Reading a nanobody interface on an enterococcal BlaI/MecI/CopY family regulator

The surface covered by this nanobody was a patchwork of helix, strand and loop. It took in the target's N-terminal residues, a helix end with the loop and strand that follow, and a second stretch running into another helix, with nonpolar side chains lying among polar and charged ones. The target was a BlaI/MecI/CopY family transcriptional regulator from Enterococcus sp. HY326, possibly a single domain of it.

Target sequence: MDRLTKRERQILEVFWRTNQPLSIADVIEQDPDLNKNTVAAVVKKLFVNNLLEIGGIGYNKTALTRQYLPTISEEQFIAQEMSQDSLSKLVTNFIDTTKDMESLNELEKQILERKKLIKKDRN

Starting nanobody: QVQLVESGGGSVQAGGSLRLSCAASGQTLSTFLLGWFRQAPGKEREGVAALIAAYRITYYADSVKGRFTVSLDNAKNTVYLQMNSLKPEDTALYYCAASERARRNKLAPSLYEYWGQGTQVTVSA

Predicted starting complex, target first:
């Protein structure tokens, strides 16, 4: 119950990749190997289990159809599955390999703010 | 209808720990968005932690990250909030809340349909 199946993750990744409200038809367009009945069943399960929310109403030809958005970001989902050691190594590798100075400056800012909070919380 | 009853509040010195419990009746919580909120005197109710029950995905306010842990025991239909390294500013009335529908902002009180009556947590310096 607390793990995504391969198919559930595949479909949720379509939502994360597009970052827009998608209908079932839109999901199939993004990954044509997916069966319509499978997508419908998985989207229903993800919606009932609160990994998708209604993000809008659109048209599929002449019919109104629901559009969905994920309730959790990809990075939040991945972070919950990773050990702290693995997560630390991933962050270190990003720092060691990135050439984007703006990303590094923003990361430094976030680290400093977090350290201030931790010092306050210790006492 | 879901009824929520909190327990486990009390007084503790700074640096201490408490575990809050929220027992639910009426429906199982296994597909719900579950939340813990708190309200200090004269302040607005604020979100502390949230849990997407089916996948045990958790969220925390910045002020409690690393100190608090939310969890669900499906067999007991009970939500827990483990509070460690408590500080005087954690003093508040703590509420358990539940909603059938999640949204991206999971710490907003307006998203939650069902509320407990609250349990007091007091942290002395």
């Amino acid at each position: 119950m607390d793990r995504l199946t391969k198919r559930e993750r595949q479909i949720l990744e379509v939502f994360w990749r597009t970052n827009q409200p998608l209908s079932i038809a839109d999901v199939i367009e993004q990954d044509p190997d997916l069966n319509k009945n499978t997508v419908a069943a998985v989207v229903k399960k993800l919606f009932v289990n609160n990994l998708l929310e209604i993000g809008g109403i659109g048209y599929n030809k002449t019919a109104l159809t629901r559009q969905y958005l994920p309730t959790i970001s990809e990075e939040q989902f991945i972070a919950q599955e990773m050990s702290q050691d693995s997560l630390s190594k991933l962050v270190t590798n990003f720092i060691d390999t990135t050439k984007d100075m703006e990303s590094l400056n923003e990361l430094e800012k976030q680290i400093l703010e977090r350290k201030k909070l931790i010092k306050k919380d210790r006492n | 209808q879901v009824q929520l009853v909190e327990s486990g509040g009390g007084s503790v010195q700074a640096g201490g720990s408490l575990r809050l419990s929220c027992a639910a009746s009426g429906q199982t919580l296994s597909t719900f968005l579950l939340g813990w909120f708190r309200q200090a005197p004269g302040k607005e109710r604020e979100g502390v932690a949230a849990l997407i029950a089916a996948y045990r995905i958790t969220y925390y306010a910045d002020s409690v990250k690393g100190r608090f842990t939310v969890s669900l025991d499906n067999a007991k239909n009970t939500v827990y909030l483990q509070m460690n390294s408590l500080k005087p500013e954690d003093t508040a009335l703590y509420y358990c809340a539940a909603s059938e529908r999640a949204r991206r902002n999971k710490l907003a009180p307006s998203l939650y349909e069902y509320w407990g009556q609250g349990t007091q947590v007091t942290v002395s310096a």

Residues are numbered sequentially along each chain, without an antibody numbering scheme. All structures and outcomes here were computed from models of the interface, and none was measured. Each design was made from, and compared with, the best one so far, called the baseline.

At the start, the nanobody's CDR2 lay across the target's D2, R3, L4, N49, L51, I72, Q76 and Q80. CDR3 ran along the target's F47, N50, E53, P70 and T71, while T31 in CDR1 made a backbone hydrogen bond to the target's N50.

The first design swapped I to E at position 57, in CDR2, and was predicted to be damaging. The isoleucine had rested against the target's I72 and Q80, whereas the glutamate variant could not be placed reliably on the target. A carboxylate is costly to remove from water, so it was probably a poor neighbor for the nonpolar I72.

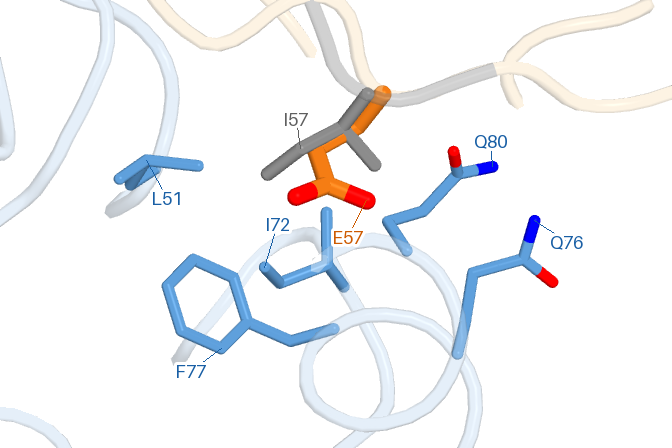
The swap of I to E at position 57 near target residues L51, I72, Q76, F77 and Q80, with the old side chain in gray, the new one in orange and the target's residues in blue. The close-ups each come from a single predicted structure, whose polar contacts are dashed; the description keeps to bonds found in a majority of the models.

Two CDR2 swaps, Y to S at position 55 and T to K at position 58, were together disfavored by the calculation. Y55 had spread over the target's D2, R3, L4, N49 and L51, and T58 had hydrogen-bonded to the target's Q80 through both backbone and side chain. No dependable complex emerged. Serine would cover much less surface, and lysine could not readily copy threonine's short hydrogen bond, but the two effects could not be separated.

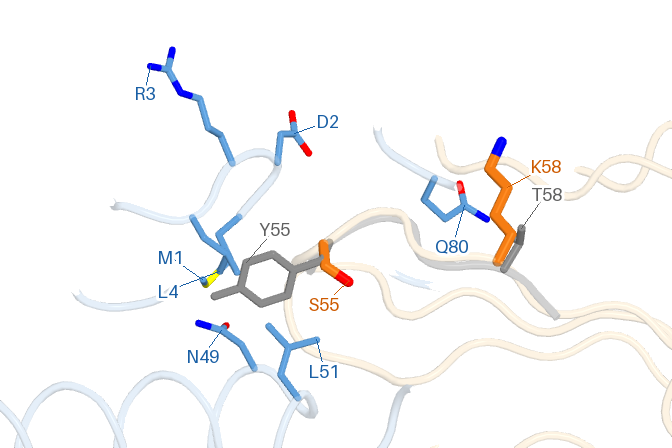
Y to S at position 55 and T to K at position 58, with target residues M1, D2, R3, L4, N49, L51 and Q80.

Swapping Y to L at position 55 was predicted to be highly advantageous. Leucine kept tyrosine's contacts with the target's R3, L4 and L51, gave up D2 and N49, and reached M1 and F77, while its backbone hydrogen-bonded to the backbone of M1. A compact, branched hydrocarbon seemed to suit this largely nonpolar cluster better than a long ring with a polar tip.

The neighboring contacts shifted too. The nanobody's A54 gained contact with the target's M1 and L51, and its T31 with N49, while I52 eased away from L51 and R101 lost its hydrogen bond to the backbone of the target's F47. This design became the baseline.

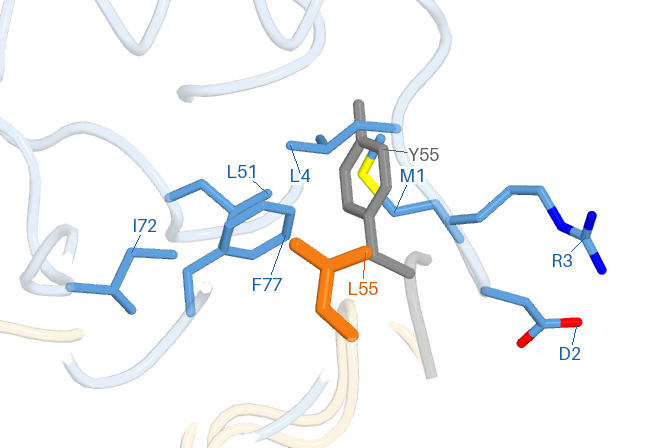
Y to L at position 55, with target residues M1, D2, R3, L4, L51, I72 and F77.

The calculation strongly disfavored a swap of I to W at position 52. This CDR2 isoleucine had only grazed the target's N49, N50, L51, T71 and I72, and with tryptophan the arrangement of the complex became uncertain. Light contact with surrounding residues need not mean spare room, and the indole may simply have been too large for the gap.

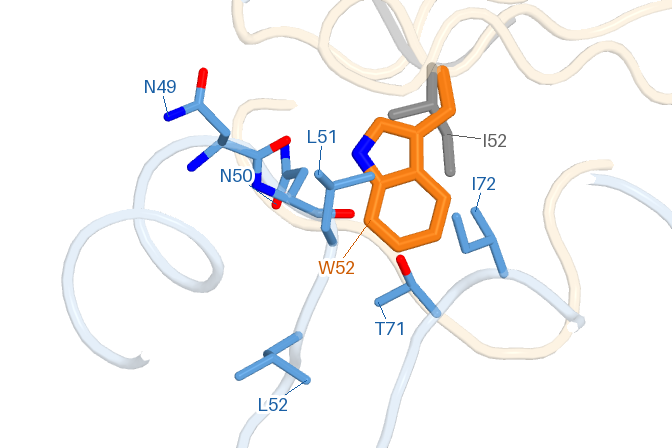
I to W at position 52, overlaid on the baseline pose, with target residues N49, N50, L51, L52, T71 and I72.

Pairing S to M at position 30, in CDR1, with R to L at position 104, in CDR3, was predicted to be severely damaging. In the baseline, S30 had only brushed the target's N49 and R104 the target's E53. The variant gave no trustworthy placement. Losing a positive charge near a glutamate might have mattered, but contacts this faint did not explain so large a drop.

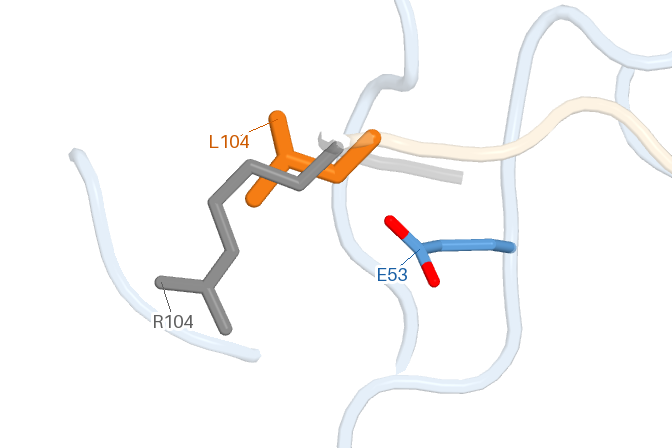
R to L at position 104, overlaid on the baseline pose beside the target's E53.

Another design combined R to L at position 104 with F to M at position 32, and it too was heavily disfavored. F32, in CDR1, had been in marginal contact with the target's N50, and again no reliable complex was obtained. The shared swap cast suspicion on the loss of R104, which in the starting model had hydrogen-bonded to the target's E53 and P70. It was never tested alone, however, so the CDR1 swaps could also have done harm.

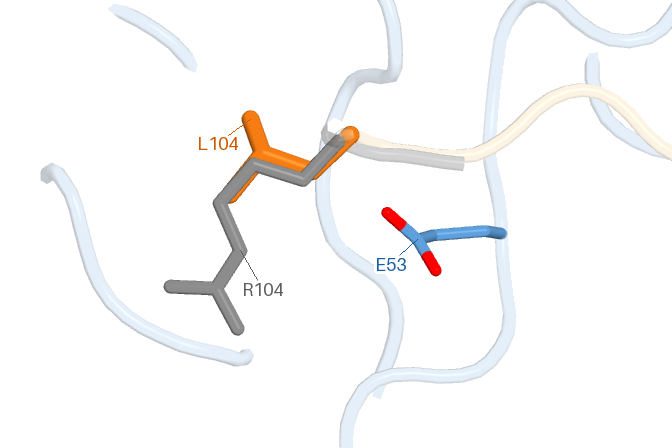
R to L at position 104 in the design also carrying M32, overlaid on the baseline pose beside the target's E53.

A swap of L to W at position 55 was predicted to be very damaging. Leucine's fit against the target's M1, R3, L4, L51 and F77 gave way to a model with no settled position for the nanobody. Since tryptophan is also hydrophobic, size and shape probably mattered here. The site had accommodated tyrosine and preferred leucine, but apparently could not take a rigid double ring.

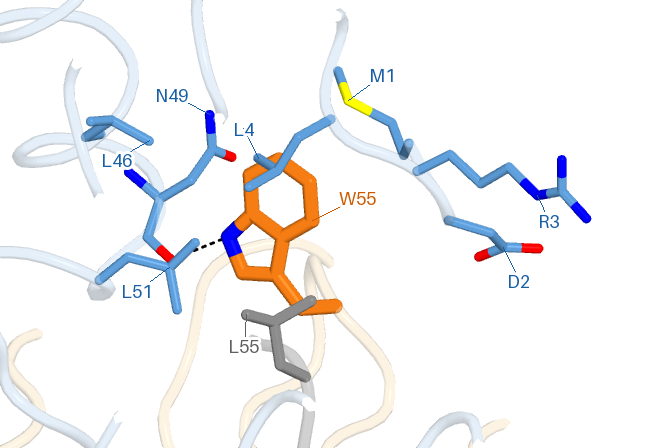
L to W at position 55, with target residues M1, D2, R3, L4, L46, N49 and L51.

Swapping L to H at position 55 along with R to Y at position 56 was strongly disfavored by the calculation. R56 had formed a salt bridge with the target's D2 and a backbone hydrogen bond to its Q80. The new contacts could not be read with confidence. Histidine brought a polar ring to leucine's nonpolar site and tyrosine removed the charge facing D2, so either could have been responsible.

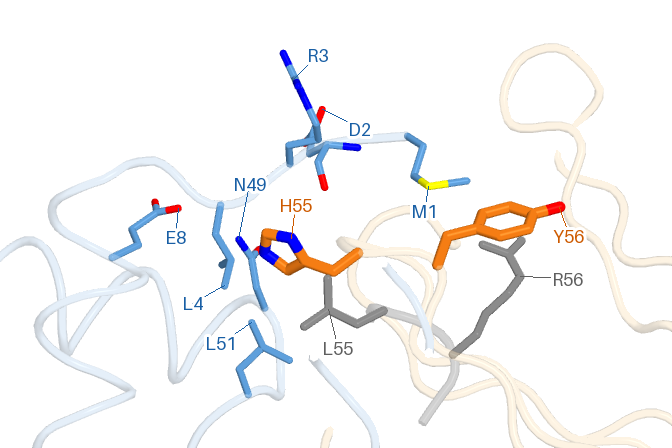
L to H at position 55 and R to Y at position 56, with target residues M1, D2, R3, L4, E8, N49 and L51.

In CDR3, the combination of S to L at position 99 and A to G at position 102 was predicted to be damaging. Position 99 stayed at the fringe of the target's N50. Glycine kept the backbone hydrogen bond to N50 but lost the contacts alanine had made with N50 and T71, and the nanobody's A54 left the target's L51. The missing methyl group and a more flexible loop offered a plausible explanation, though the bulkier L99 may have contributed.

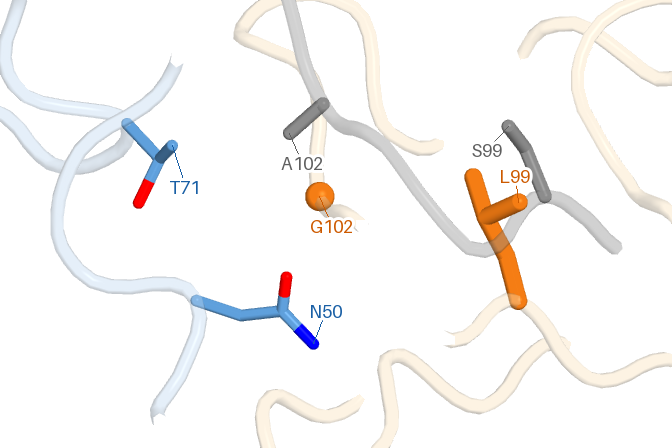
A to G at position 102 and S to L at position 99, with target residues N50 and T71.

The swap of A to P at position 108 was favored by the calculation. Neither residue made lasting contact with the target, so the contacts did not account for the gain. Proline restricts the backbone and may have helped hold CDR3 in a useful shape. P108 joined L55 in the baseline.

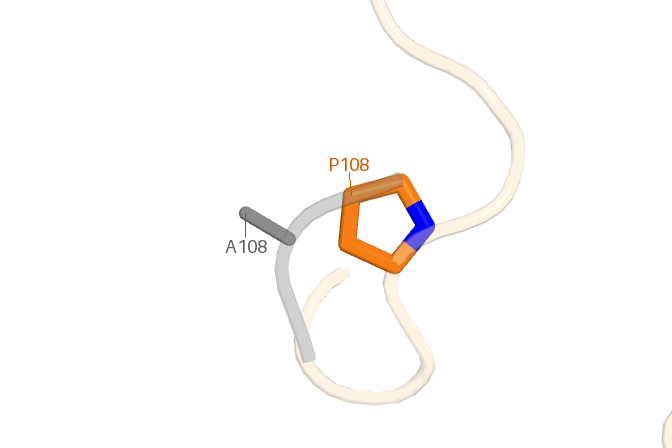
A to P at position 108, with no target residue near enough to be drawn.

Introducing A to P at position 53 together with L to S at position 55 was predicted to be highly damaging. A53 had only skimmed the target's M1, whereas L55 had nestled against its R3, L4, L51 and F77. The variant had no well-defined placement. Serine probably left that surface uncovered, and proline may have distorted CDR2, but neither swap was tested on its own.

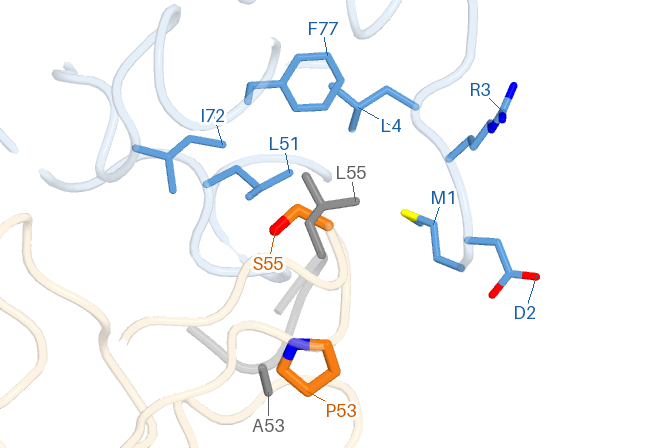
L to S at position 55 and A to P at position 53, with target residues M1, D2, R3, L4, L51, I72 and F77.

Changing L to Y at position 33, in CDR1, was sharply disfavored. Both side chains made only slight contact with the target's N50, which left the result unexplained. The larger ring might have crowded the nanobody's own loops.

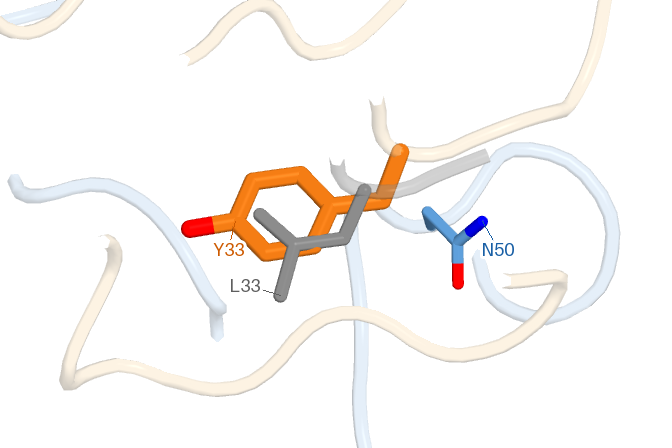
L to Y at position 33, with the target's N50.

With I to K at position 57 and E to H at position 100, the design was predicted to suffer severe damage. I57 had leaned on the target's I72, and the backbone of E100, in CDR3, had hydrogen-bonded to its N50. The complex could no longer be modelled with confidence. Together with the earlier glutamate result, this suggested that position 57 preferred a nonpolar residue to either charge, although H100 could have shared the blame.

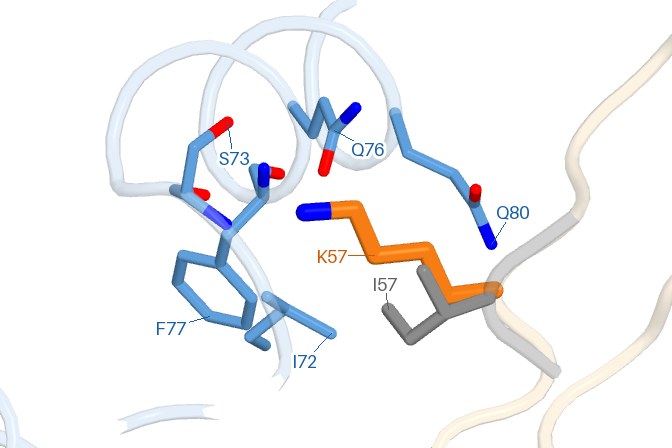
I to K at position 57, overlaid on the baseline pose, with target residues I72, S73, Q76, F77 and Q80.

The swaps Y to F at position 59 and E to R at position 100 were predicted to be tolerated, leaving the design about level with the baseline. Phenylalanine lay against the target's Q76 as tyrosine had, so the hydroxyl seemed dispensable. Arginine preserved the hydrogen bond to the target's N50 despite the reversed charge, as one might expect of a bond made by the backbone. Neither swap was carried forward.

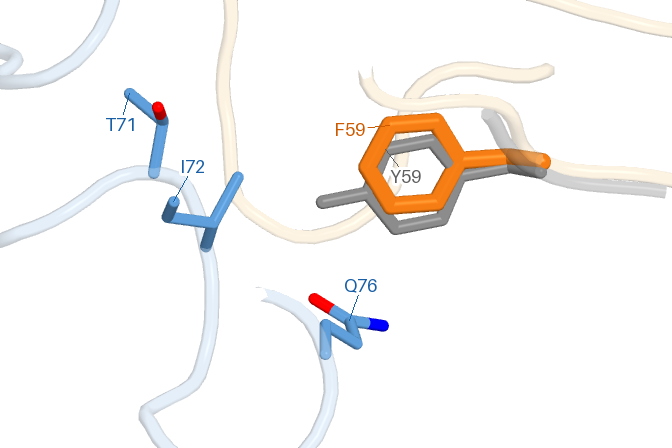
Y to F at position 59, with target residues T71, I72 and Q76.

A design carrying S to A at position 99 and L to F at position 107, both in CDR3, was predicted to be advantageous. Position 99 still only grazed the target's N50, and position 107 had no persistent target contact before or after. Elsewhere, the nanobody's R101 regained its hydrogen bond to the backbone of the target's F47, while A54 lost contact with L51. A small adjustment of the loop could explain the gain, but neither swap could be credited alone. Both entered the baseline.

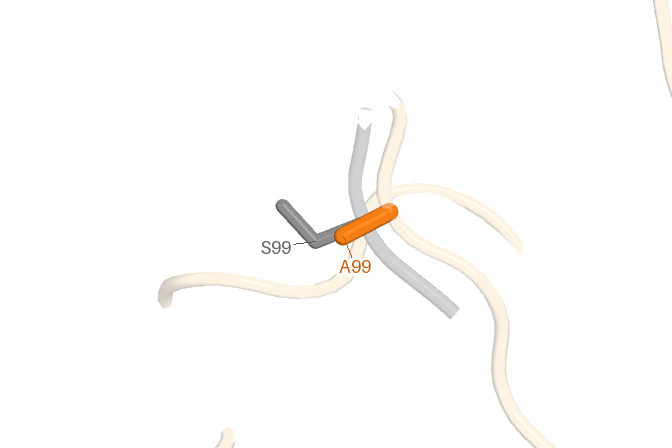
S to A at position 99, with no target residue close enough to be drawn.

That design was the best overall, differing from the start by L55, A99, F107 and P108. The calculation favored it over the starting nanobody by a wide margin, with moderate confidence in the interface. Its model also showed salt bridges from the framework residues R67 and K87 to the target's D121, which no swap had probed.

Final nanobody: QVQLVESGGGSVQAGGSLRLSCAASGQTLSTFLLGWFRQAPGKEREGVAALIAALRITYYADSVKGRFTVSLDNAKNTVYLQMNSLKPEDTALYYCAAAERARRNKFPPSLYEYWGQGTQVTVSA

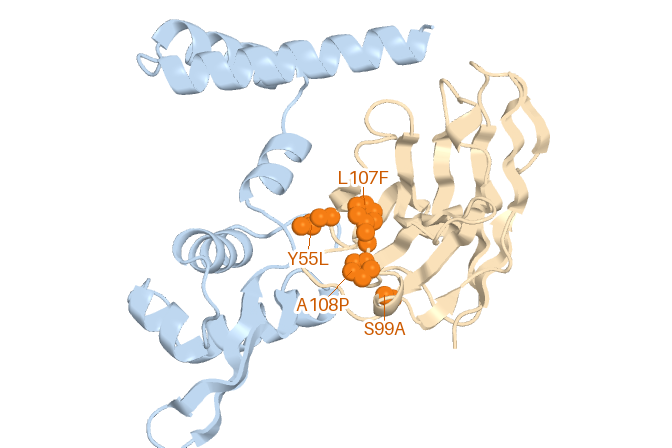
The whole final complex, with the target in pale blue, the nanobody in pale orange and the side chains that differ from the start as orange spheres.

For this target, the predictions favored above all a medium-sized aliphatic side chain at nanobody position 55, with leucine fitting among the target's M1, L4, L51 and F77. They also supported keeping isoleucine at position 57 against the target's I72. Around these, the best model placed R56 and R103 opposite the target's D2 and E53, T58 near Q76 and Q80, and an aromatic ring at position 59 against Q76. The backbones of the nanobody's T31, E100 and A102 hydrogen-bonded to the target's N50, and R101 and K106 reached the target backbone at F47 and T71. Within CDR3, the calculations favored P108 and the pair A99 and F107, probably through loop shape.

The clearest things to avoid were tryptophan at positions 52 or 55, tyrosine at 33 and glutamate at 57. On less direct evidence from paired swaps, the predictions also argued against serine or histidine at 55, lysine at 57, glycine at 102, and giving up R56, T58 or R104.